Recognition of an Hpt domain by a nanobody

The surface covered by the binder was made of several helices and their adjoining loops on an Hpt domain-containing protein from Lachnospiraceae. It presented phenylalanine, leucine, valine and methionine side chains among polar and charged neighbours. The binder was a nanobody, and a script chose the changes, applying each pair to the best design so far, the incumbent. All structures and outcomes came from computational prediction, and none was checked by experiment.

Target sequence: MTEEMKRELEQAGIRTEQALERFMGNEMLLERFLKKFLDDPNYGKLMKAMEEGDPKRAFEAAHTLKGVAGNLSMEPLMDAAGRITEALRKDRWEEAEALKPRIRAVYEETAGALKRIF

Starting nanobody: EVQLVESGGGLVQPGGSLRLSCAASGRLSNALQMGWFRQAPGKGRELVASISAGDGTTYYPDSVEGRFTISRDNAKRMVYLQMNSLRAEDTAVYYCAALILLSELFPTDYWGQGTQVTVSS

Predicted structure:
Amino acid sequence: MTEEMKRELEQAGIRTEQALERFMGNEMLLERFLKKFLDDPNYGKLMKAMEEGDPKRAFEAAHTLKGVAGNLSMEPLMDAAGRITEALRKDRWEEAEALKPRIRAVYEETAGALKRIF
Amino acid sequence: EVQLVESGGGLVQPGGSLRLSCAASGRLSNALQMGWFRQAPGKGRELVASISAGDGTTYYPDSVEGRFTISRDNAKRMVYLQMNSLRAEDTAVYYCAALILLSELFPTDYWGQGTQVTVSS
Repeated sequence: MTEEMKRELEQAGIRTEQALERFMGNEMLLERFLKKFLDDPNYGKLMKAMEEGDPKRAFEAAHTLKGVAGNLSMEPLMDAAGRITEALRKDRWEEAEALKPRIRAVYEETAGALKRIF
Repeated sequence: EVQLVESGGGLVQPGGSLRLSCAASGRLSNALQMGWFRQAPGKGRELVASISAGDGTTYYPDSVEGRFTISRDNAKRMVYLQMNSLRAEDTAVYYCAALILLSELFPTDYWGQGTQVTVSS
């Protein structure tokens, strides 16, 4: 990865040094997983489950999305997905619904940056 | 399940050499990366070498580059760390680690128990 690509990832909230440590210094491997994130279905599953009023599927998607974002050090997305996960864990559906605009904005920023870079 | 067992640690004088071995067992077909970390007392754990399970590309931080060499033997399921020109600051517990792909986007790290390396006069 170029220094320009790393700077753009950092501007999108992806902590590249932390992620690289998790991938044992292998930048090509990190890049591979960042590209694969664009095909991750869990954001779409979360939005669909919330539209359909299905708290169980919404929880599963949010929890998985949090894990995927955490593995890639996508801190804003990990935090947004985590907040929805905790709201759903507590059966606070209205709280989870109120968090949708935040996760949409964060997801679009993160995915948008990846699309521009890759 | 993946298990990693390190060996080869010990006491060595400055300038000396040691070869660490890591015996890996279990499901390794989905391994992505293997490596060695070290942790000195009171410090965080740091990467010292890694090798790609795919094409064998290696990585070394500046602190050990030119002195340490990672290699592996897939037939024997072994990963090695050759440490040359050892210095007092290389004193640490050394851990073998593996990054295994368990599901599409969930790489999972596995760790050995560690082996002590002490570099002292």

Numbering ran sequentially along each chain, following no antibody scheme. At the start, the binder's CDR3 loop lay across target Phe23, Phe33 and the helix bearing Thr64 to Asn71. Its CDR1, CDR2 and framework gathered around the target loop from Met24 to Asn26.

The first variant combined N30G in CDR1 with P107I in CDR3. Binder Asn30 had no lasting contact, while Pro107 rested on target Phe23 and Phe33. The variant ranked higher and became the incumbent. Gly30 stayed clear of the target, whereas Ile107 kept both phenylalanines and also reached Arg22 and Asn71. The wider reach of isoleucine was the likelier cause, although the two changes were not tested separately.

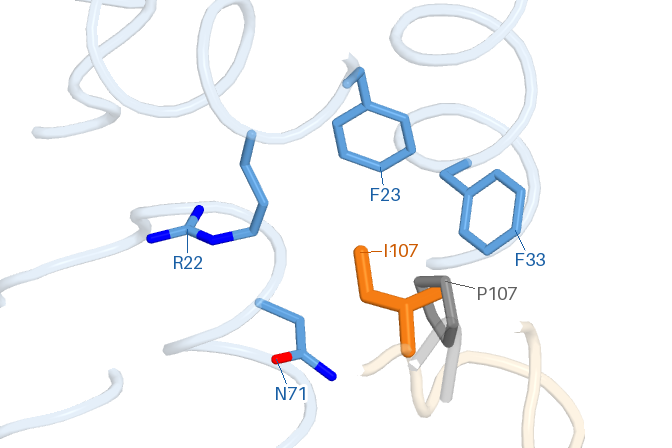
P107I beside target Arg22, Phe23, Phe33 and Asn71, with the old side chain gray, the new one orange and target residues blue. In every panel, a dashed line is a polar contact in that particular model; the text goes by what most predictions agree on, which may be fewer bonds.

Next came A97E and E104M, both in CDR3. Ala97 grazed target Met24, and Glu104 made a backbone hydrogen bond to target Lys36 while lying near the like charge of Asp40. Predicted affinity was lower, and the incumbent stayed. Glu97 pressed against Met24, while Met104 lost the hydrogen bond and only brushed Phe33, Lys36 and Asp39. The lost bond, or a carboxylate set against a nonpolar side chain, may have outweighed any relief from repulsion.

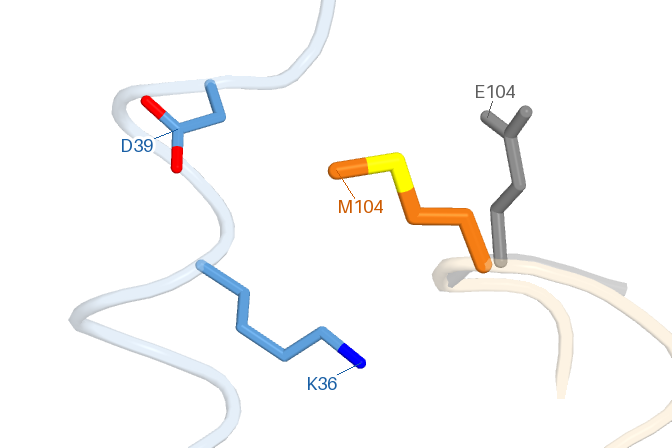
E104M with target Lys36 and Asp39.

Y59L in CDR2 was paired with L105V in CDR3. Tyr59 lay against target Gly25 and Asn26, hydrogen bonding to the latter. Leu105 sat among target Phe33, Lys36, Phe37, Asp40 and Val68, its backbone bonded to Asn71. This variant ranked far lower and was dropped. The pose shifted, neither new residue held a contact, and binder Phe106 and Ile107 parted from Gly67 and Arg22, respectively. Valine was perhaps too short for the leucine's site, but removing the tyrosine could also have contributed.

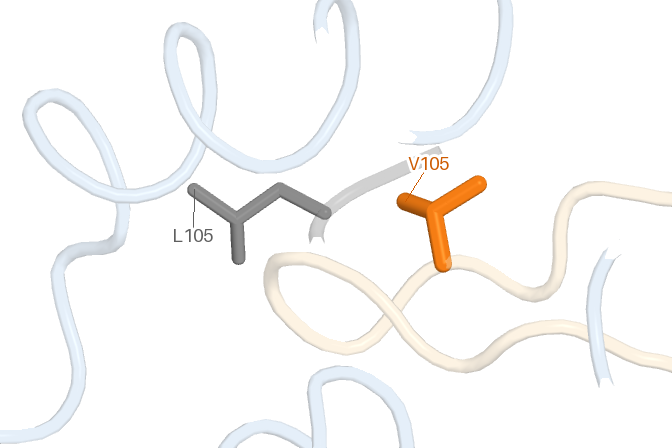
L105V with the old binder laid onto the new pose and no target residue near enough to draw.

Another variant joined S50W in CDR2 to L105M. Ser50 touched target Met24 and hydrogen bonded to its backbone, while Leu105 occupied the site between Phe33 and Val68. The pair was expected to hurt greatly and was not kept. Met105 preserved most of the leucine's contacts, but Trp50 lost the hydrogen bond and met Asn26 instead. Binder Gln33 and Leu47 came away from Met24, and Tyr59 from Gly25, suggesting that the large indole crowded the target loop.

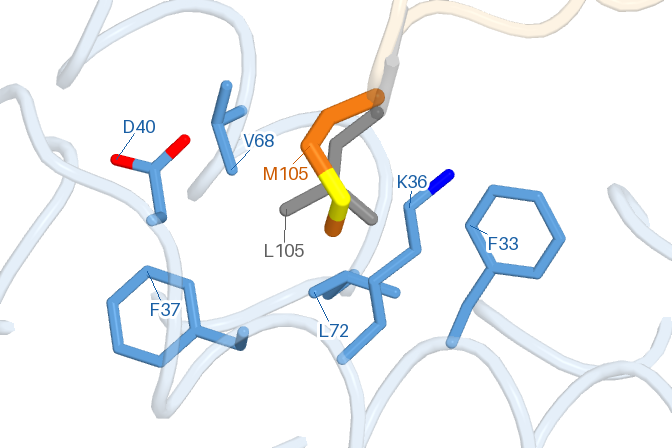
L105M among target Phe33, Lys36, Phe37, Asp40, Val68 and Leu72.

A98F and L105W put aromatic rings in place of a CDR3 alanine that skimmed target Met24 and the leucine lodged by Phe33 and Val68. Predicted affinity was far lower, leaving the incumbent in place. The variant could not be placed reliably on the target, so its contacts were unknown. Tryptophan may have overfilled the leucine's site, though an effect of Phe98 could not be excluded.

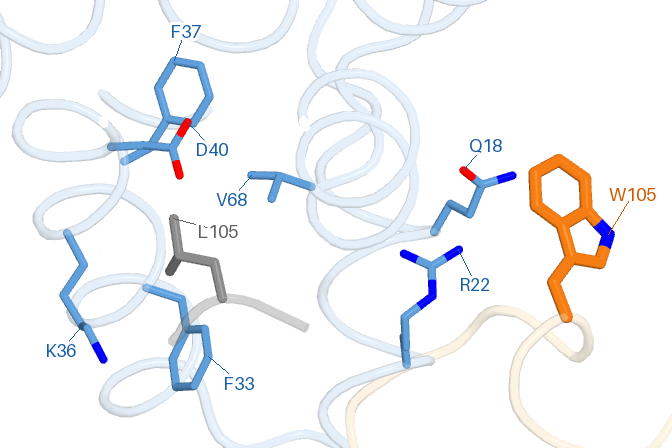
L105W laid onto the incumbent's pose, near target residues including Phe33, Lys36, Phe37 and Val68.

S103R and D109T altered CDR3 residues that had no persistent contact with the target. The result was superior by the score, and both changes were carried forward. Arg103 lightly touched target Thr64 and Thr109 lightly touched Met24, while binder Glu104 lost its backbone bond to Lys36. These marginal contacts did not readily explain the gain. Removing a charge near the nonpolar methionine was one possibility.

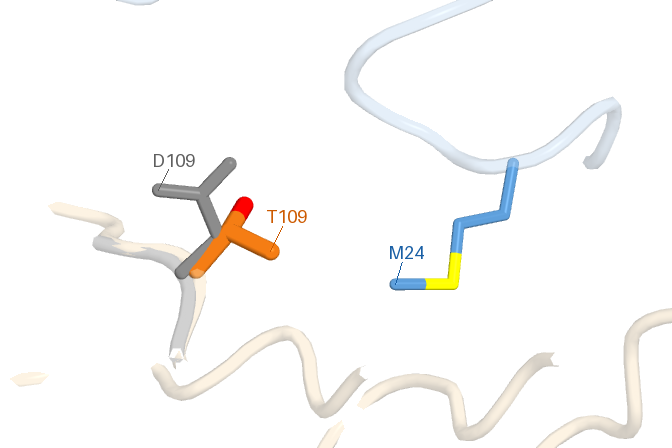
D109T with target Met24.

The following variant carried A97I and L105F, replacing the alanine at the edge of target Met24 and the leucine between Phe33 and Val68. It was expected to be a weaker binder and was set aside. Ile97 settled against Met24, while the binder's framework Phe37 moved from Met24 to Glu21. Phe105 lay against Lys36, Asp39, Asp40 and Pro41, without the backbone bond to Asn71. Although binder Glu104 regained its bond to Lys36, the ring seemed to have traded a hydrophobic seat for a more polar rim.

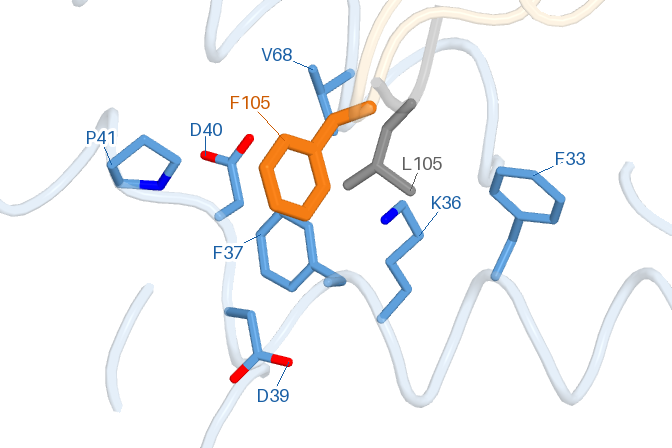
L105F with target Phe33, Lys36, Phe37, Asp39, Asp40, Pro41 and Val68.

L99D and F106V changed two hydrophobic CDR3 residues. Leu99 leaned on target Phe23, and Phe106 covered Thr64, Gly67 and Val68. By the score the variant was far inferior, and it was discarded. Asp99 lay against Met24 instead of Phe23, Val106 made only glancing contacts, and binder Gln33 and Tyr59 lost their hydrogen bonds to Asn26, although Gln33 gained one to the Phe23 backbone. A charge in this nonpolar patch probably carried a desolvation cost and disturbed its neighbours.

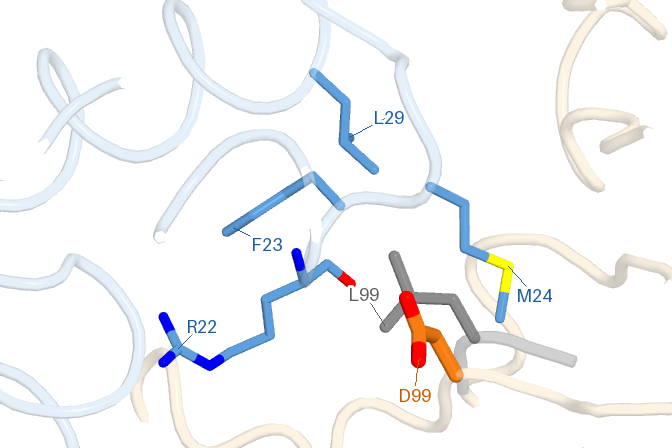
L99D with target Arg22, Phe23, Met24 and Leu29.

L99V and L105K then replaced the leucine on target Phe23 and the leucine beside Phe33 and Val68. The variant ranked lower, so both leucines remained. Val99 contacted Met24 in place of Phe23. Lys105 kept the backbone bond to Asn71 but left the hydrophobic site for Thr64, as might be expected of a charge that is costly to bury. Either loss of nonpolar packing could have accounted for the decline.

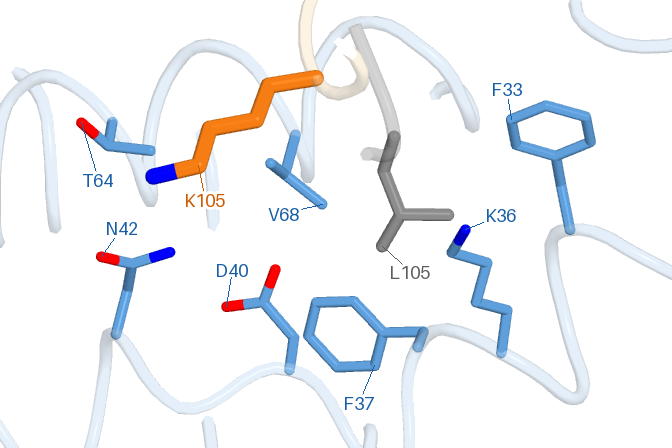
L105K with target Phe33, Lys36, Phe37, Asp40, Asn42, Thr64 and Val68.

A98Y was tried with I107L. Ala98 had slight contact with target Met24, and Ile107 met Arg22, Phe23, Phe33 and Asn71. Predicted affinity was essentially unchanged, and the incumbent was retained. Tyr98 still only skimmed Met24, and Leu107 kept all the isoleucine's partners except Arg22. Position 107 thus appeared to accept a similar aliphatic group, and position 98 could accommodate a ring.

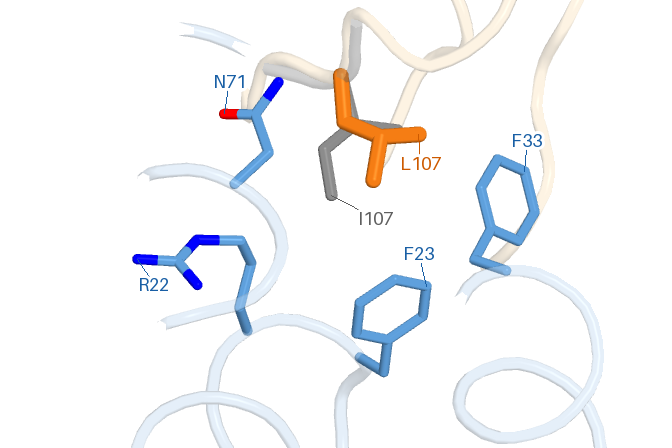
I107L with target Arg22, Phe23, Phe33 and Asn71.

A98I and R103N replaced residues that just reached target Met24 and Thr64, respectively. This variant was expected to be a much weaker binder and was not adopted. No dependable pose emerged, and the faint original contacts did not explain so large an effect. Bulk alone was an unlikely cause, since tyrosine had been tolerated at position 98. The beta-branched isoleucine or the asparagine may instead have altered the shape of CDR3.

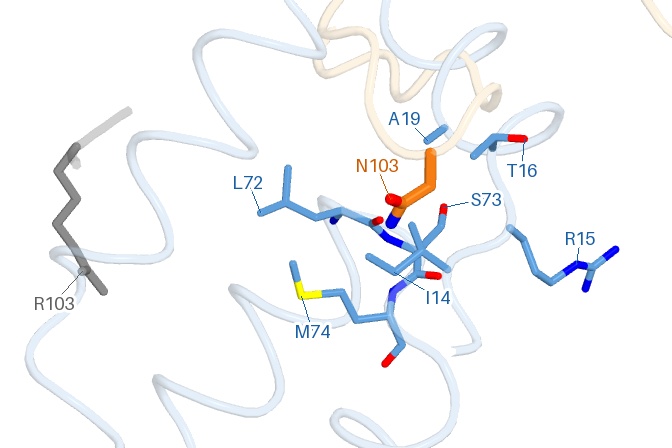
R103N laid onto the incumbent's pose, with target Ile14, Arg15, Thr16, Ala19, Leu72, Ser73 and Met74.

A97W and L101Y enlarged the alanine bordering target Met24 and a CDR3 leucine resting on Phe33. Together they ranked far lower, and neither was kept. Tyr101 still met Phe33, but the surroundings of Met24 were rearranged. Binder Trp97, Thr109 and Trp111 now pressed on it, Gln33 and Leu47 lost it, and the hydrogen bond from Ser50 disappeared. The new tryptophan plausibly displaced the methionine from its usual seat.

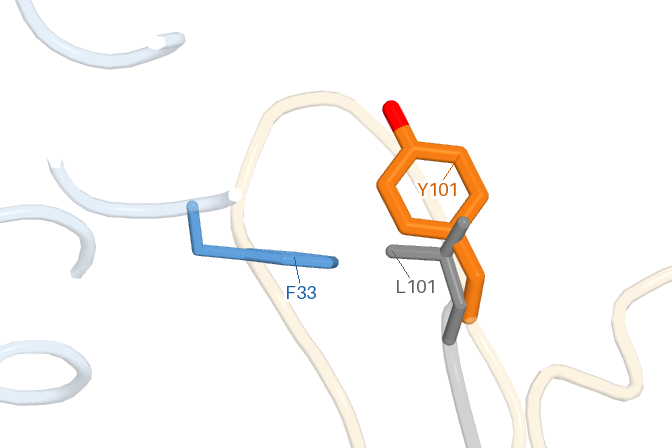
L101Y with target Phe33.

Y59F was combined with L105K. Tyr59 had touched target Gly25 and hydrogen bonded to Asn26, and Leu105 had filled the site by Phe33 and Val68. The changes were expected to hurt, and the incumbent stood. Phe59 kept the packing but lacked the hydroxyl for the bond. Lys105 lost the leucine's contacts and lay near target Lys45, so lost packing and charge repulsion were both plausible costs.

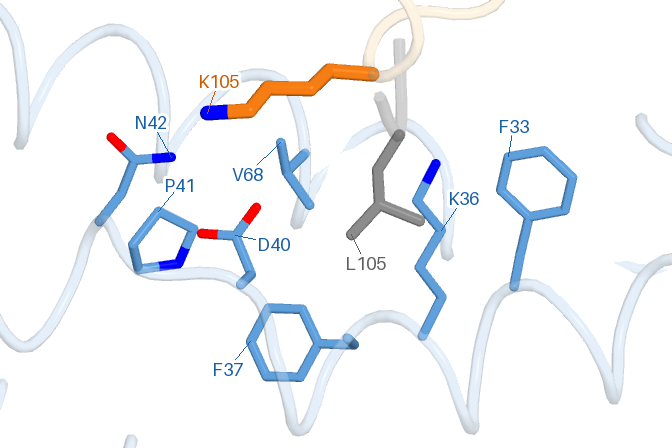
L105K with target Phe33, Lys36, Phe37, Asp40, Pro41, Asn42 and Val68.

L101V and F106H changed the leucine on target Phe33 and the phenylalanine over Thr64, Gly67 and Val68. The variant ranked about level with the incumbent and did not replace it. Val101 still reached Phe33, while His106 only brushed Thr64, Val68 and Asn71. Looser contact at position 106 was apparently tolerable, which pointed toward Asp99 as the larger liability in the earlier L99D and F106V pair.

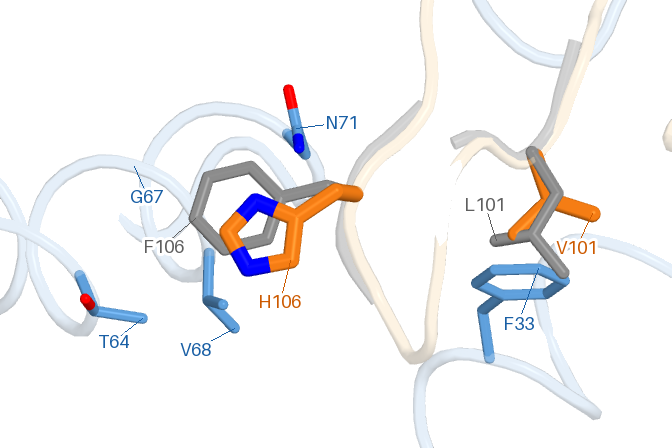
F106H and L101V with target Phe33, Thr64, Gly67, Val68 and Asn71.

Q33M in CDR1 and Y59H replaced the residues that hydrogen bonded to target Asn26. Gln33 also touched Met24, and Tyr59 touched Gly25. The pair was expected to make little difference and was not carried forward. Met33 lay against Met24, Asn26 and Leu29, and His59 kept only Gly25. Either the new nonpolar contact offset the lost bonds, or those bonds contributed little.

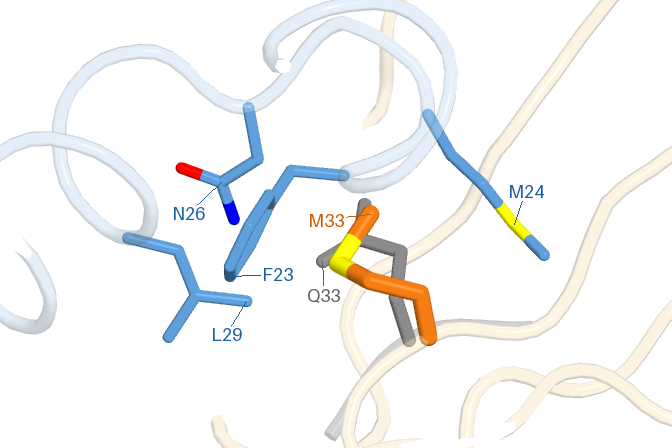
Q33M with target Phe23, Met24, Asn26 and Leu29.

E104G and F106L flanked binder Leu105. Glu104 by then only grazed target Phe33 and Lys36, while Phe106 covered Thr64, Gly67 and Val68. Predicted affinity was higher, and this variant became the incumbent. Gly104 had no stable contact and Leu106 kept the phenylalanine's partners, so their own contacts left the gain unexplained. Glycine may have eased the loop's turn or removed an unfavorable charge near Asp40, or leucine may have fitted the helix more closely.

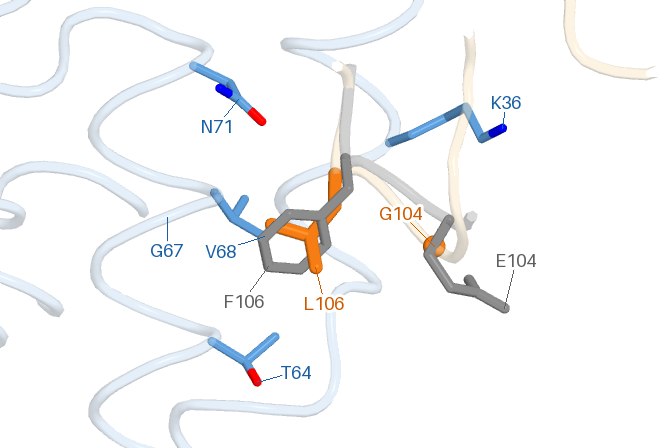
F106L and E104G with target Lys36, Thr64, Gly67, Val68 and Asn71.

S29D in CDR1 and T57R in CDR2 put charges at positions that had no sustained contact with the target. The variant was roughly equal by the score, and the incumbent was kept. Asp29 remained away from the target and Arg57 just reached Met28. Both probably stayed largely in solvent.

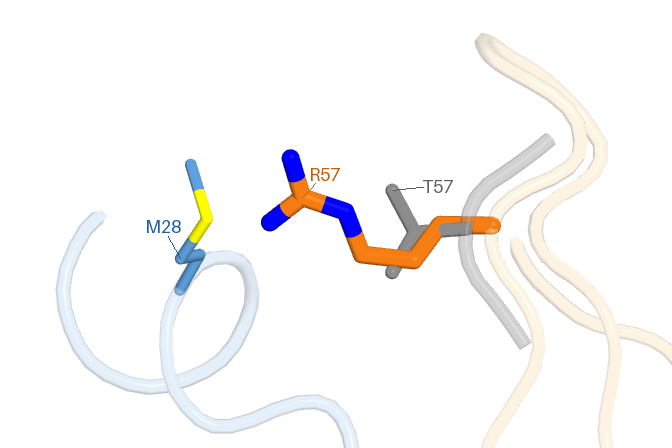
T57R with target Met28.

The best design overall carried N30G, S103R, E104G, F106L, P107I and D109T. It ranked far higher than the starting nanobody, and its interface was predicted with confidence. In this model, the backbone hydrogen bond to target Asn71 came from binder Ile107 instead of Leu105.

Final nanobody: EVQLVESGGGLVQPGGSLRLSCAASGRLSGALQMGWFRQAPGKGRELVASISAGDGTTYYPDSVEGRFTISRDNAKRMVYLQMNSLRAEDTAVYYCAALILLRGLLITTYWGQGTQVTVSS

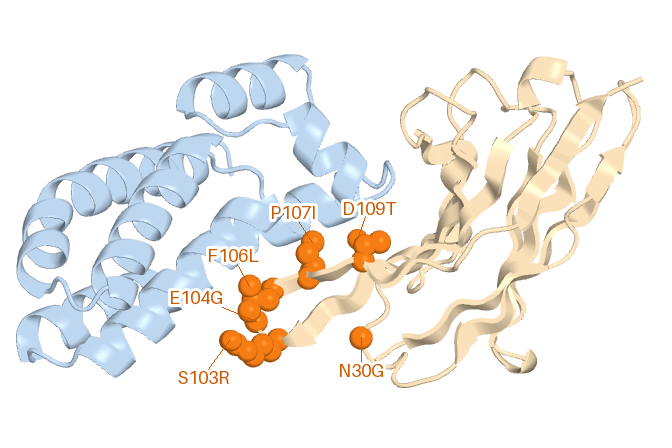
The whole final complex, with the target pale blue, the binder pale orange and side chains that differ from the start as orange spheres.

The predictions favored a CDR3 that laid medium-sized aliphatic side chains on the target's hydrophobic face: Leu99 on Phe23, Leu105 among Phe33, Phe37 and Val68, Leu106 over Gly67, and isoleucine or leucine at 107 across Phe23 and Phe33. Leucine or valine served at 101, and glycine at 104 was favored in company with Leu106. Around target Met24, the preferred designs kept a small Ala97 and a hydrogen-bonding Ser50, supported by the binder's framework Phe37 and Leu47. The binder's hydrogen bonds to Asn26 appeared more negotiable.

The predictions disfavored every variant that replaced Leu99 or Leu105, enlarged Ala97, or put tryptophan at position 50, although each such change came with a partner and none was isolated. Taken together, they argued against charge in the hydrophobic patch and against side chains that crowded the target's Met24 loop.